# Nanobody design against Blastocystis LSm8

The target was U6 snRNA-associated Sm-like protein LSm8 from Blastocystis hominis.

Target sequence: MAEELGKMMNKKVVILTNDGRTFTGMLRGVDQVTNLILEDVEERIFSQTEPMRVEKYDVYLFRGDDTSLIGLYSEEKDGQVNWSEVRADPVGPITHYSCLFKQSILHY

Starting nanobody, numbered sequentially along the chain: QVQLVESGGGSVQAGGSLRLSCAASGSISNIAFMGWFRQAPGKEREGVAALTTIFDYKYYANSVKGRFTVSLDNAKNTVYLQMNSLKPEDTALYYCAAWESGSVSYLSAGAGNYWGQGTQVTVSA

Folding the sequences together gives this model.
Amino acid sequence: MAEELGKMMNKKVVILTNDGRTFTGMLRGVDQVTNLILEDVEERIFSQTEPMRVEKYDVYLFRGDDTSLIGLYSEEKDGQVNWSEVRADPVGPITHYSCLFKQSILHY
Amino acid sequence: QVQLVESGGGSVQAGGSLRLSCAASGSISNIAFMGWFRQAPGKEREGVAALTTIFDYKYYANSVKGRFTVSLDNAKNTVYLQMNSLKPEDTALYYCAAWESGSVSYLSAGAGNYWGQGTQVTVSA
């Protein structure tokens, strides 16, 4: 776990939290209990009735015990989705966040 | 509860320097993130600089990178903001803020768990 997170340092990652929220951002810090610091963070908020929207944060601290998945962000896969047409539960289905990852996903 | 007390504000000419201090007291063992915000008259409060208390991470807004430095003295539970090469646009009320582990933990206007009363910094041309 910690060695794979070290390989993601200073790269854009995707995070899924235990409550189903989806974030992207630059991984800037990891501690021994896998707390994470991200910069230039975006939260993707899904709706059954409205297009996906993005909330932005300068810096975000993620607790290790609140994180379900982390993986490298794929601009290519992200660009293949027409997000303005997506309608989904606010807690996004697995297929939506999987479109943001490269091949490697760490499961907590 | 946590109390945050800022000091070190004042007036200085452009190009000058000031050092702000934020002393934390109370139930501080759970503080994971401390930072500085500022609010100029008629503007929204903005994040300036922050650090974590649990590992070596520091954040700076683009407008202050290279001029401001944030640091922590663990023995005194005090975070500092060293402000160099000050400009008139740095004039603002500067606030210290802190976040606990397990709470909302992001650096944005209005996000901190605890806030100081602020210390005024005025930079004259």

All structures and binding effects described here are computed predictions, not experimental measurements.

## 1. F55→Y/Y57→L

This pair of substitutions in the binder's CDR2 weakened the modelled interaction. It added a hydroxyl at 55 and removed an aromatic ring at 57, but neither design could be placed reliably on the target, so contacts offered no explanation.

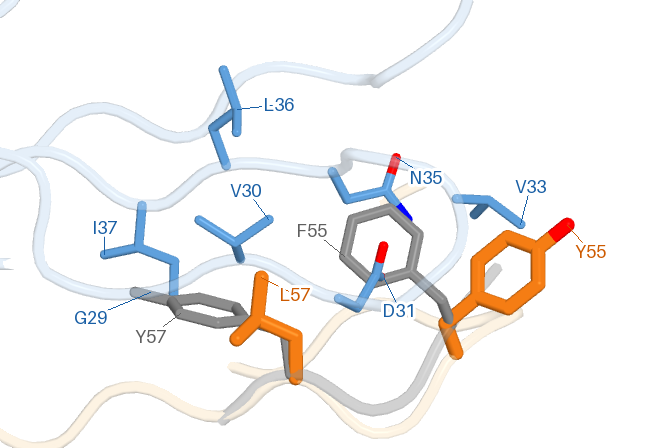
Binder F55→Y/Y57→L near target D31, N35 and I37, with the old binder laid onto the new pose (old side chains gray, new orange, target residues blue). In every panel, a dashed line is a polar contact in that particular model; a bond that most other predictions lack is treated as absent in the text.

## 2. Y59→D/L107→F

Computed binding went down with an aspartate in CDR2 and a phenylalanine in CDR3. The binding mode remained uncertain, and this step alone could not separate the new charge from the added bulk.

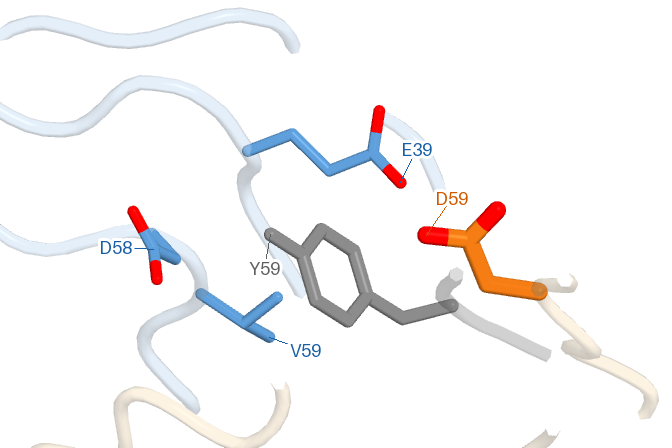
Binder Y59→D near target E39, D58 and V59.

## 3. Y59→M

Methionine at binder position 59 left predicted binding about level. A flexible, uncharged side chain seemed tolerated, though no dependable pose emerged and the parent sequence was kept.

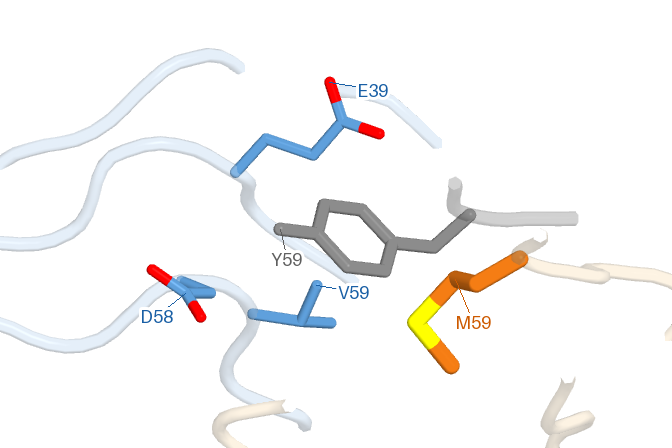
Binder Y59→M beside target E39, D58 and V59.

## 4. L107→F

Alone, this CDR3 substitution made little difference to the prediction and was not retained. The pose was still unresolved, but the result pointed to the aspartate as the likelier liability in step 2.

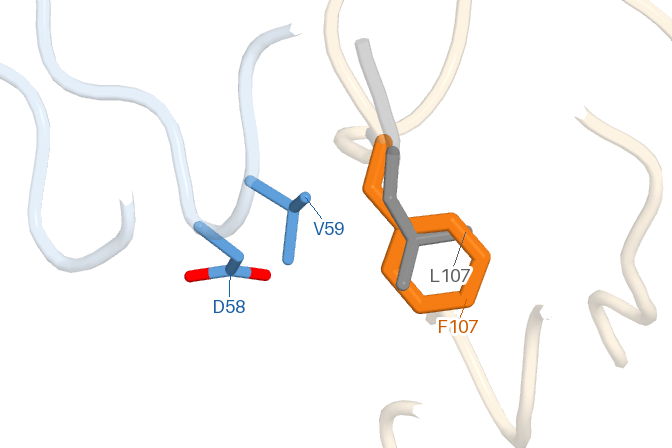
Binder L107→F near target D58 and V59.

## 5. F33→D/Y57→F

The variant was a poorer predicted binder. It traded a CDR1 ring for a charge and removed a CDR2 hydroxyl; without a trustworthy pose, neither could be singled out.

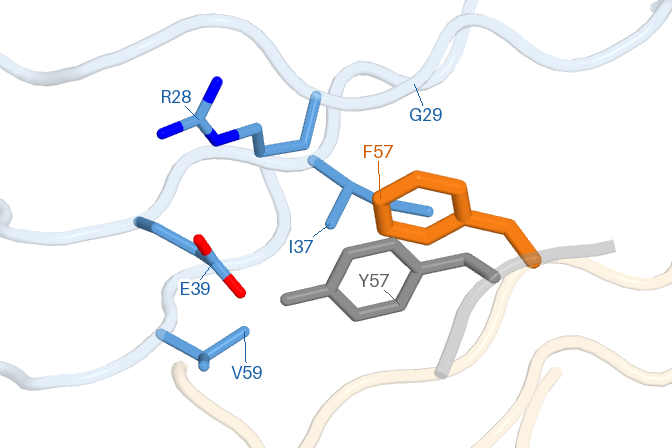
Binder Y57→F near target R28, I37 and E39.

## 6. F55→Y/S101→M

These CDR2 and CDR3 substitutions came out behind in the prediction, again with no settled pose. Both unfavorable variants carrying binder Y55 had a second change, so the tyrosine's own effect stayed unknown.

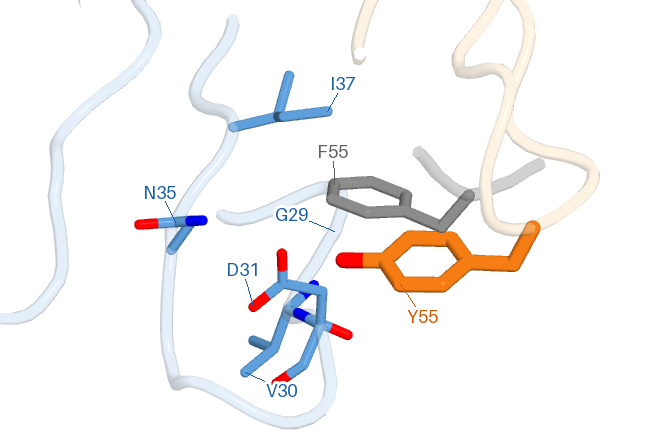
Binder F55→Y near target V30, D31, N35 and I37.

## 7. T52→R

Arginine at this CDR2 position lowered computed binding. A long, charged side chain may have fitted poorly where a small one had been, but there were no reliable contacts to confirm it.

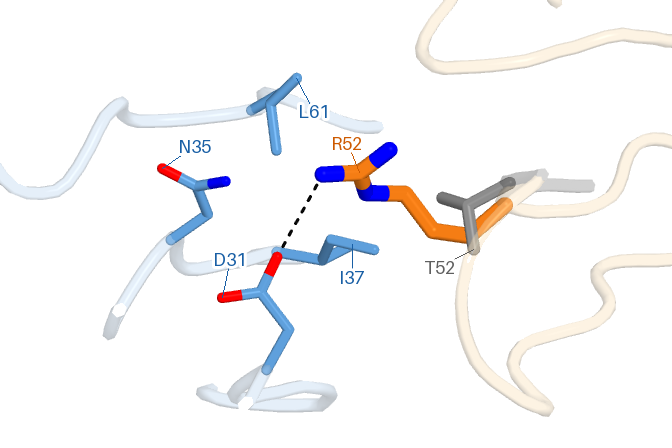
Binder T52→R near target D31, N35, I37 and L61.

## 8. G102→Q/Y106→L

The modelled interaction got stronger, and this CDR3 variant became the parent sequence. A defined pose appeared, in which binder L106 packed against target V59 and formed a backbone-to-backbone hydrogen bond with it. Binder Q102 only grazed target L61 and R63. Leucine plausibly suited the nonpolar valine and let the loop lie along the target strand, although neither substitution was tested alone.

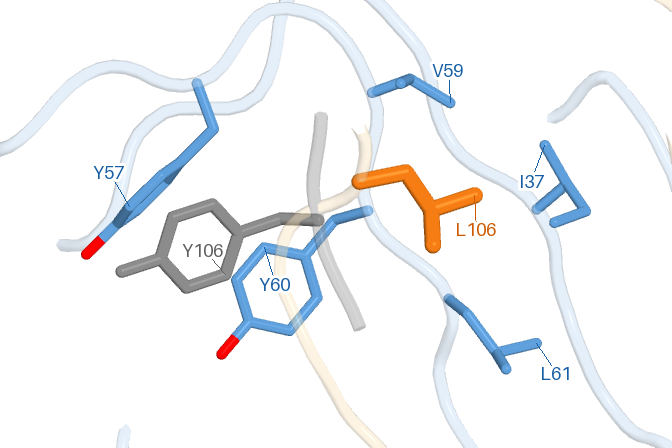
Binder Y106→L beside target Y57, V59, Y60 and L61.

## 9. V104→P

Proline in CDR3 made a poorer predicted binder. Binder V104 had shared a main-chain hydrogen bond with target L61, whereas the variant had no reliable pose. Proline lacks an amide hydrogen and restricts the backbone, either of which could have disrupted pairing with the strand.

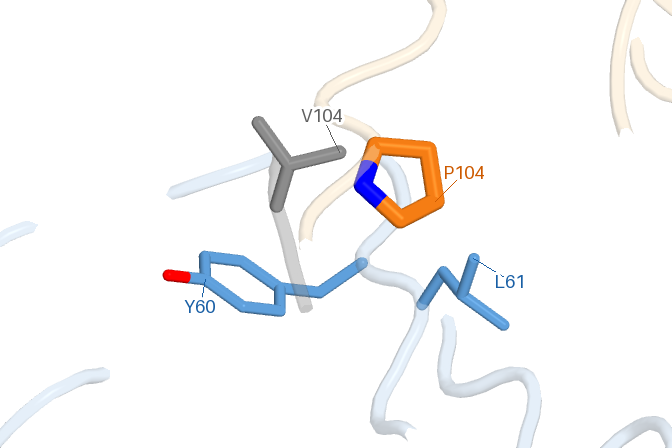
Binder V104→P near target Y60 and L61, with the variant laid onto the earlier design's pose.

## 10. I54→R/A111→S

Computed binding went up, and both substitutions were carried forward. In CDR2, binder I54 had brushed target D31 and N35, while R54 brushed only N35. Position 111 in CDR3 made no stable contact either way. Binder Y57 also lost its packing on target V59, as did binder S103 on target D66. The contacts did not explain the gain, though a positive charge near D31 may have helped.

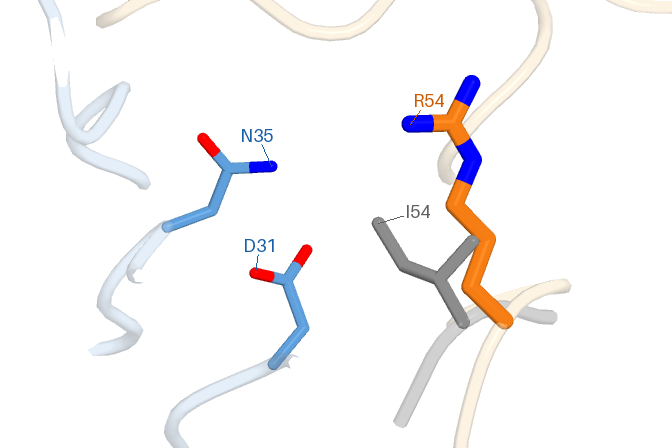
Binder I54→R beside target D31 and N35.

## 11. Y57→H

With this single substitution, the modelled interaction became much weaker. Binder Y57 had lain against target R28, I37 and E39 and hydrogen-bonded to E39; with histidine, the pose became uncertain. The shorter, more polar ring probably could not cover that patch and reach the carboxylate as tyrosine did.

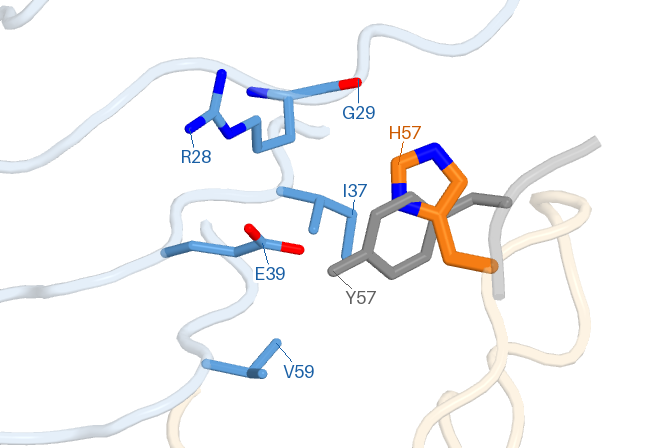
Binder Y57→H near target R28, I37 and E39.

## 12. S103→T/S105→I

This CDR3 pair came out behind in the prediction. Binder S103 had hydrogen-bonded to target D66 and the backbone of R63, but T103 held no lasting contact. Binder S105 had packed against target Y57 and Y60, whereas I105 merely skimmed V59 and L61.

The pose shifted, and despite some new packing, binder V104 lost its backbone bond to target L61. Two β-branched side chains may have been too bulky for the original fit.

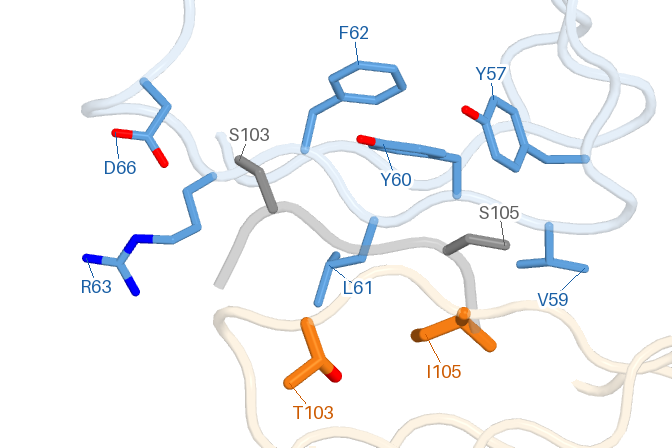
Binder S103→T/S105→I near target Y57, Y60, L61, R63 and D66.

## 13. T52→S

Serine gave a better predicted binder and joined the parent sequence. Neither residue at binder position 52 made steady contact with the target, so any benefit was presumably indirect. Together with step 7, this suggested that CDR2 preferred a small residue here.

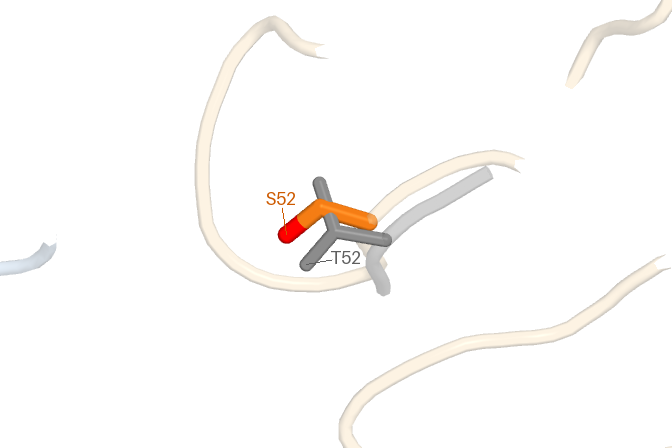
Binder T52→S, with no target residue close enough to be drawn.

## 14. Y59→F/S105→N

The pair strengthened the modelled interaction and was kept. Binder Y59 had packed on target E39 and V59; F59 lay against D58 and V59 instead. Binder N105 preserved the serine's contacts with target Y57 and Y60.

Elsewhere, binder R54 gained packing and a salt bridge with target D31, and binder F55 reached target V30, while binder S101 lost a backbone hydrogen bond to target R63. Removing the hydroxyl at 59 may have let CDR2 settle more closely, but the two substitutions were not separated.

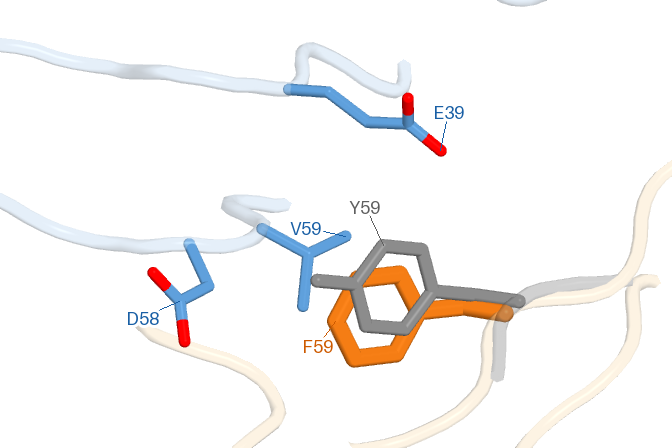
Binder Y59→F beside target E39, D58 and V59.

## 15. F33→S

Computed binding fell sharply. Binder F33 in CDR1 had rested on target I37 and L61, whereas serine scarcely reached L61. Losing the ring likely left this hydrophobic patch poorly covered, and new packing between binder Y57 and target V59 did not compensate.

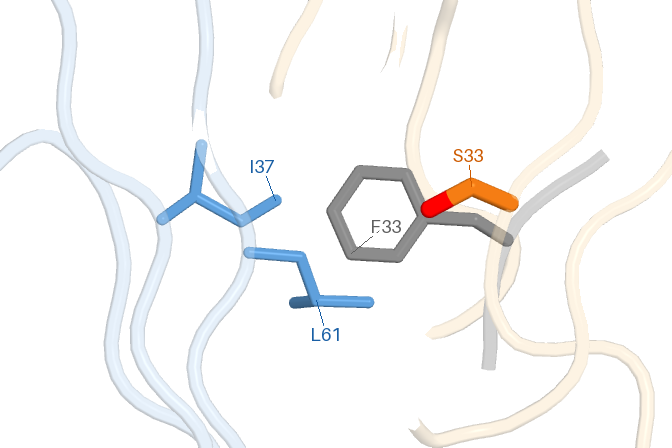
Binder F33→S beside target I37 and L61.

## 16. Y57→R/Q102→W

This variant was a far poorer predicted binder and had no dependable pose. It gave up binder Y57's contacts with target R28, I37 and E39, and introduced a large ring where binder Q102 had lightly touched target L61, F62 and R63. Step 11 suggested that losing the tyrosine could suffice, though tryptophan may have contributed.

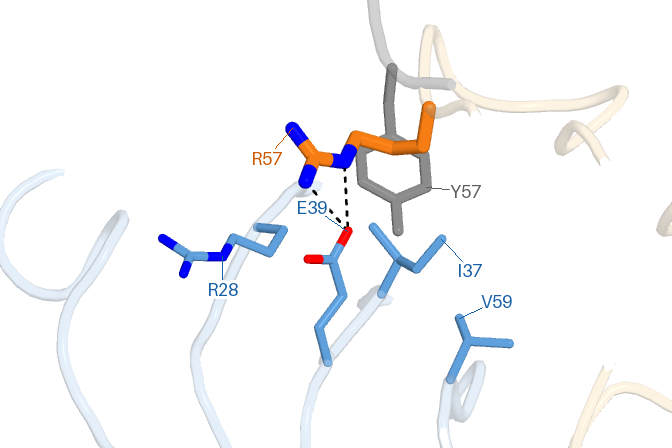
Binder Y57→R near target R28, I37, E39 and V59.

## 17. S103→A/V104→A

The two alanines came out far behind in the prediction. Binder A103 lost the serine's hydrogen bonds to target R63 and D66, keeping only faint contacts, and binder F55 no longer packed on target V30. Binder A104 retained the backbone bond to target L61. The missing hydroxyl was therefore the likelier cause, although the valine side chain may also have mattered.

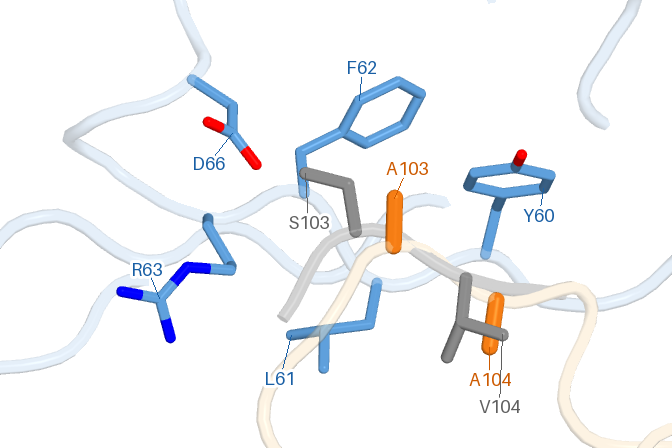
Binder S103→A/V104→A near target Y60, L61, R63 and D66.

## 18. F59→Y/S103→G

The modelled interaction weakened greatly, and the pose moved. Binder Y59 only grazed target E39, in place of phenylalanine's packing on D58 and V59. Binder G103 lost both serine hydrogen bonds and drifted toward target Y57, V59 and Y60. Some aromatic contacts formed, but binder F33 left target L61, and the salt bridge from binder R54 to target D31 broke. Tyrosine at 59 had been compatible with the earlier pose, making glycine the stronger suspect.

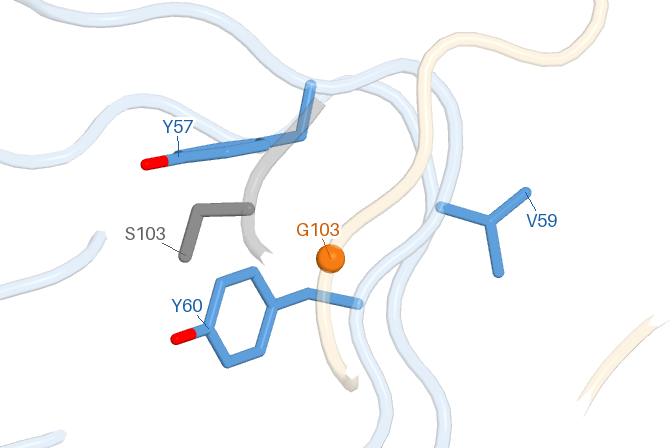
Binder S103→G near target Y57, V59 and Y60, with the old binder laid onto the new pose.

## The final design and what the target favors

The best design came from step 14 and carried T52→S/I54→R/Y59→F/G102→Q/S105→N/Y106→L/A111→S. It was a far better predicted binder than the start, with a moderately confident interface.

Final sequence: QVQLVESGGGSVQAGGSLRLSCAASGSISNIAFMGWFRQAPGKEREGVAALSTRFDYKFYANSVKGRFTVSLDNAKNTVYLQMNSLKPEDTALYYCAAWESQSVNLLSAGSGNYWGQGTQVTVSA

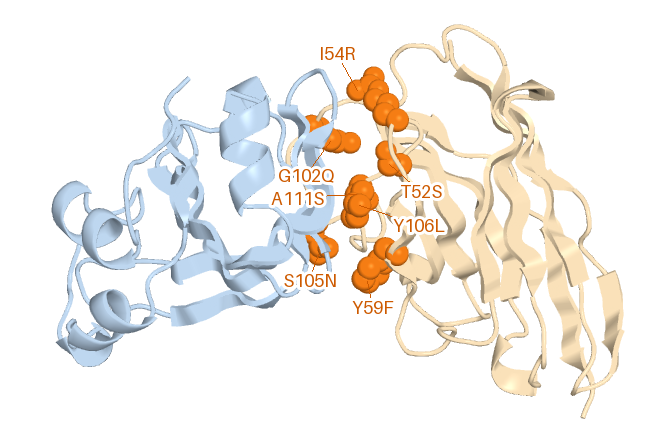
The final complex, with the target pale blue, the binder pale orange and side chains that differ from the start as orange spheres.

The predictions favored a CDR3 running along the target strand, with backbone hydrogen bonds from binder 104 to target L61 and from binder 106 to target V59. Binder L106 and L107 supplied nonpolar cover for V59. Small polar side chains suited the rest of this stretch: binder S101 bonded to target N35, S103 to target D66 and the R63 backbone, and N105 rested on target Y57 and Y60.

Aromatic residues carried the neighboring surface. Binder F33 covered target I37 and L61, F55 covered target G29 to D31 and I37, and F59 covered target D58 and V59. Binder Y57 combined packing with a hydrogen bond to target E39, while binder R54 complemented the charge of target D31.

Single substitutions in the binder argued against serine at 33, histidine at 57, proline at 104 and arginine at 52, where serine was preferred. Paired substitutions added less direct warnings against aspartate at 59, near the target's acidic E39 and D58, and against replacing the serine at 103.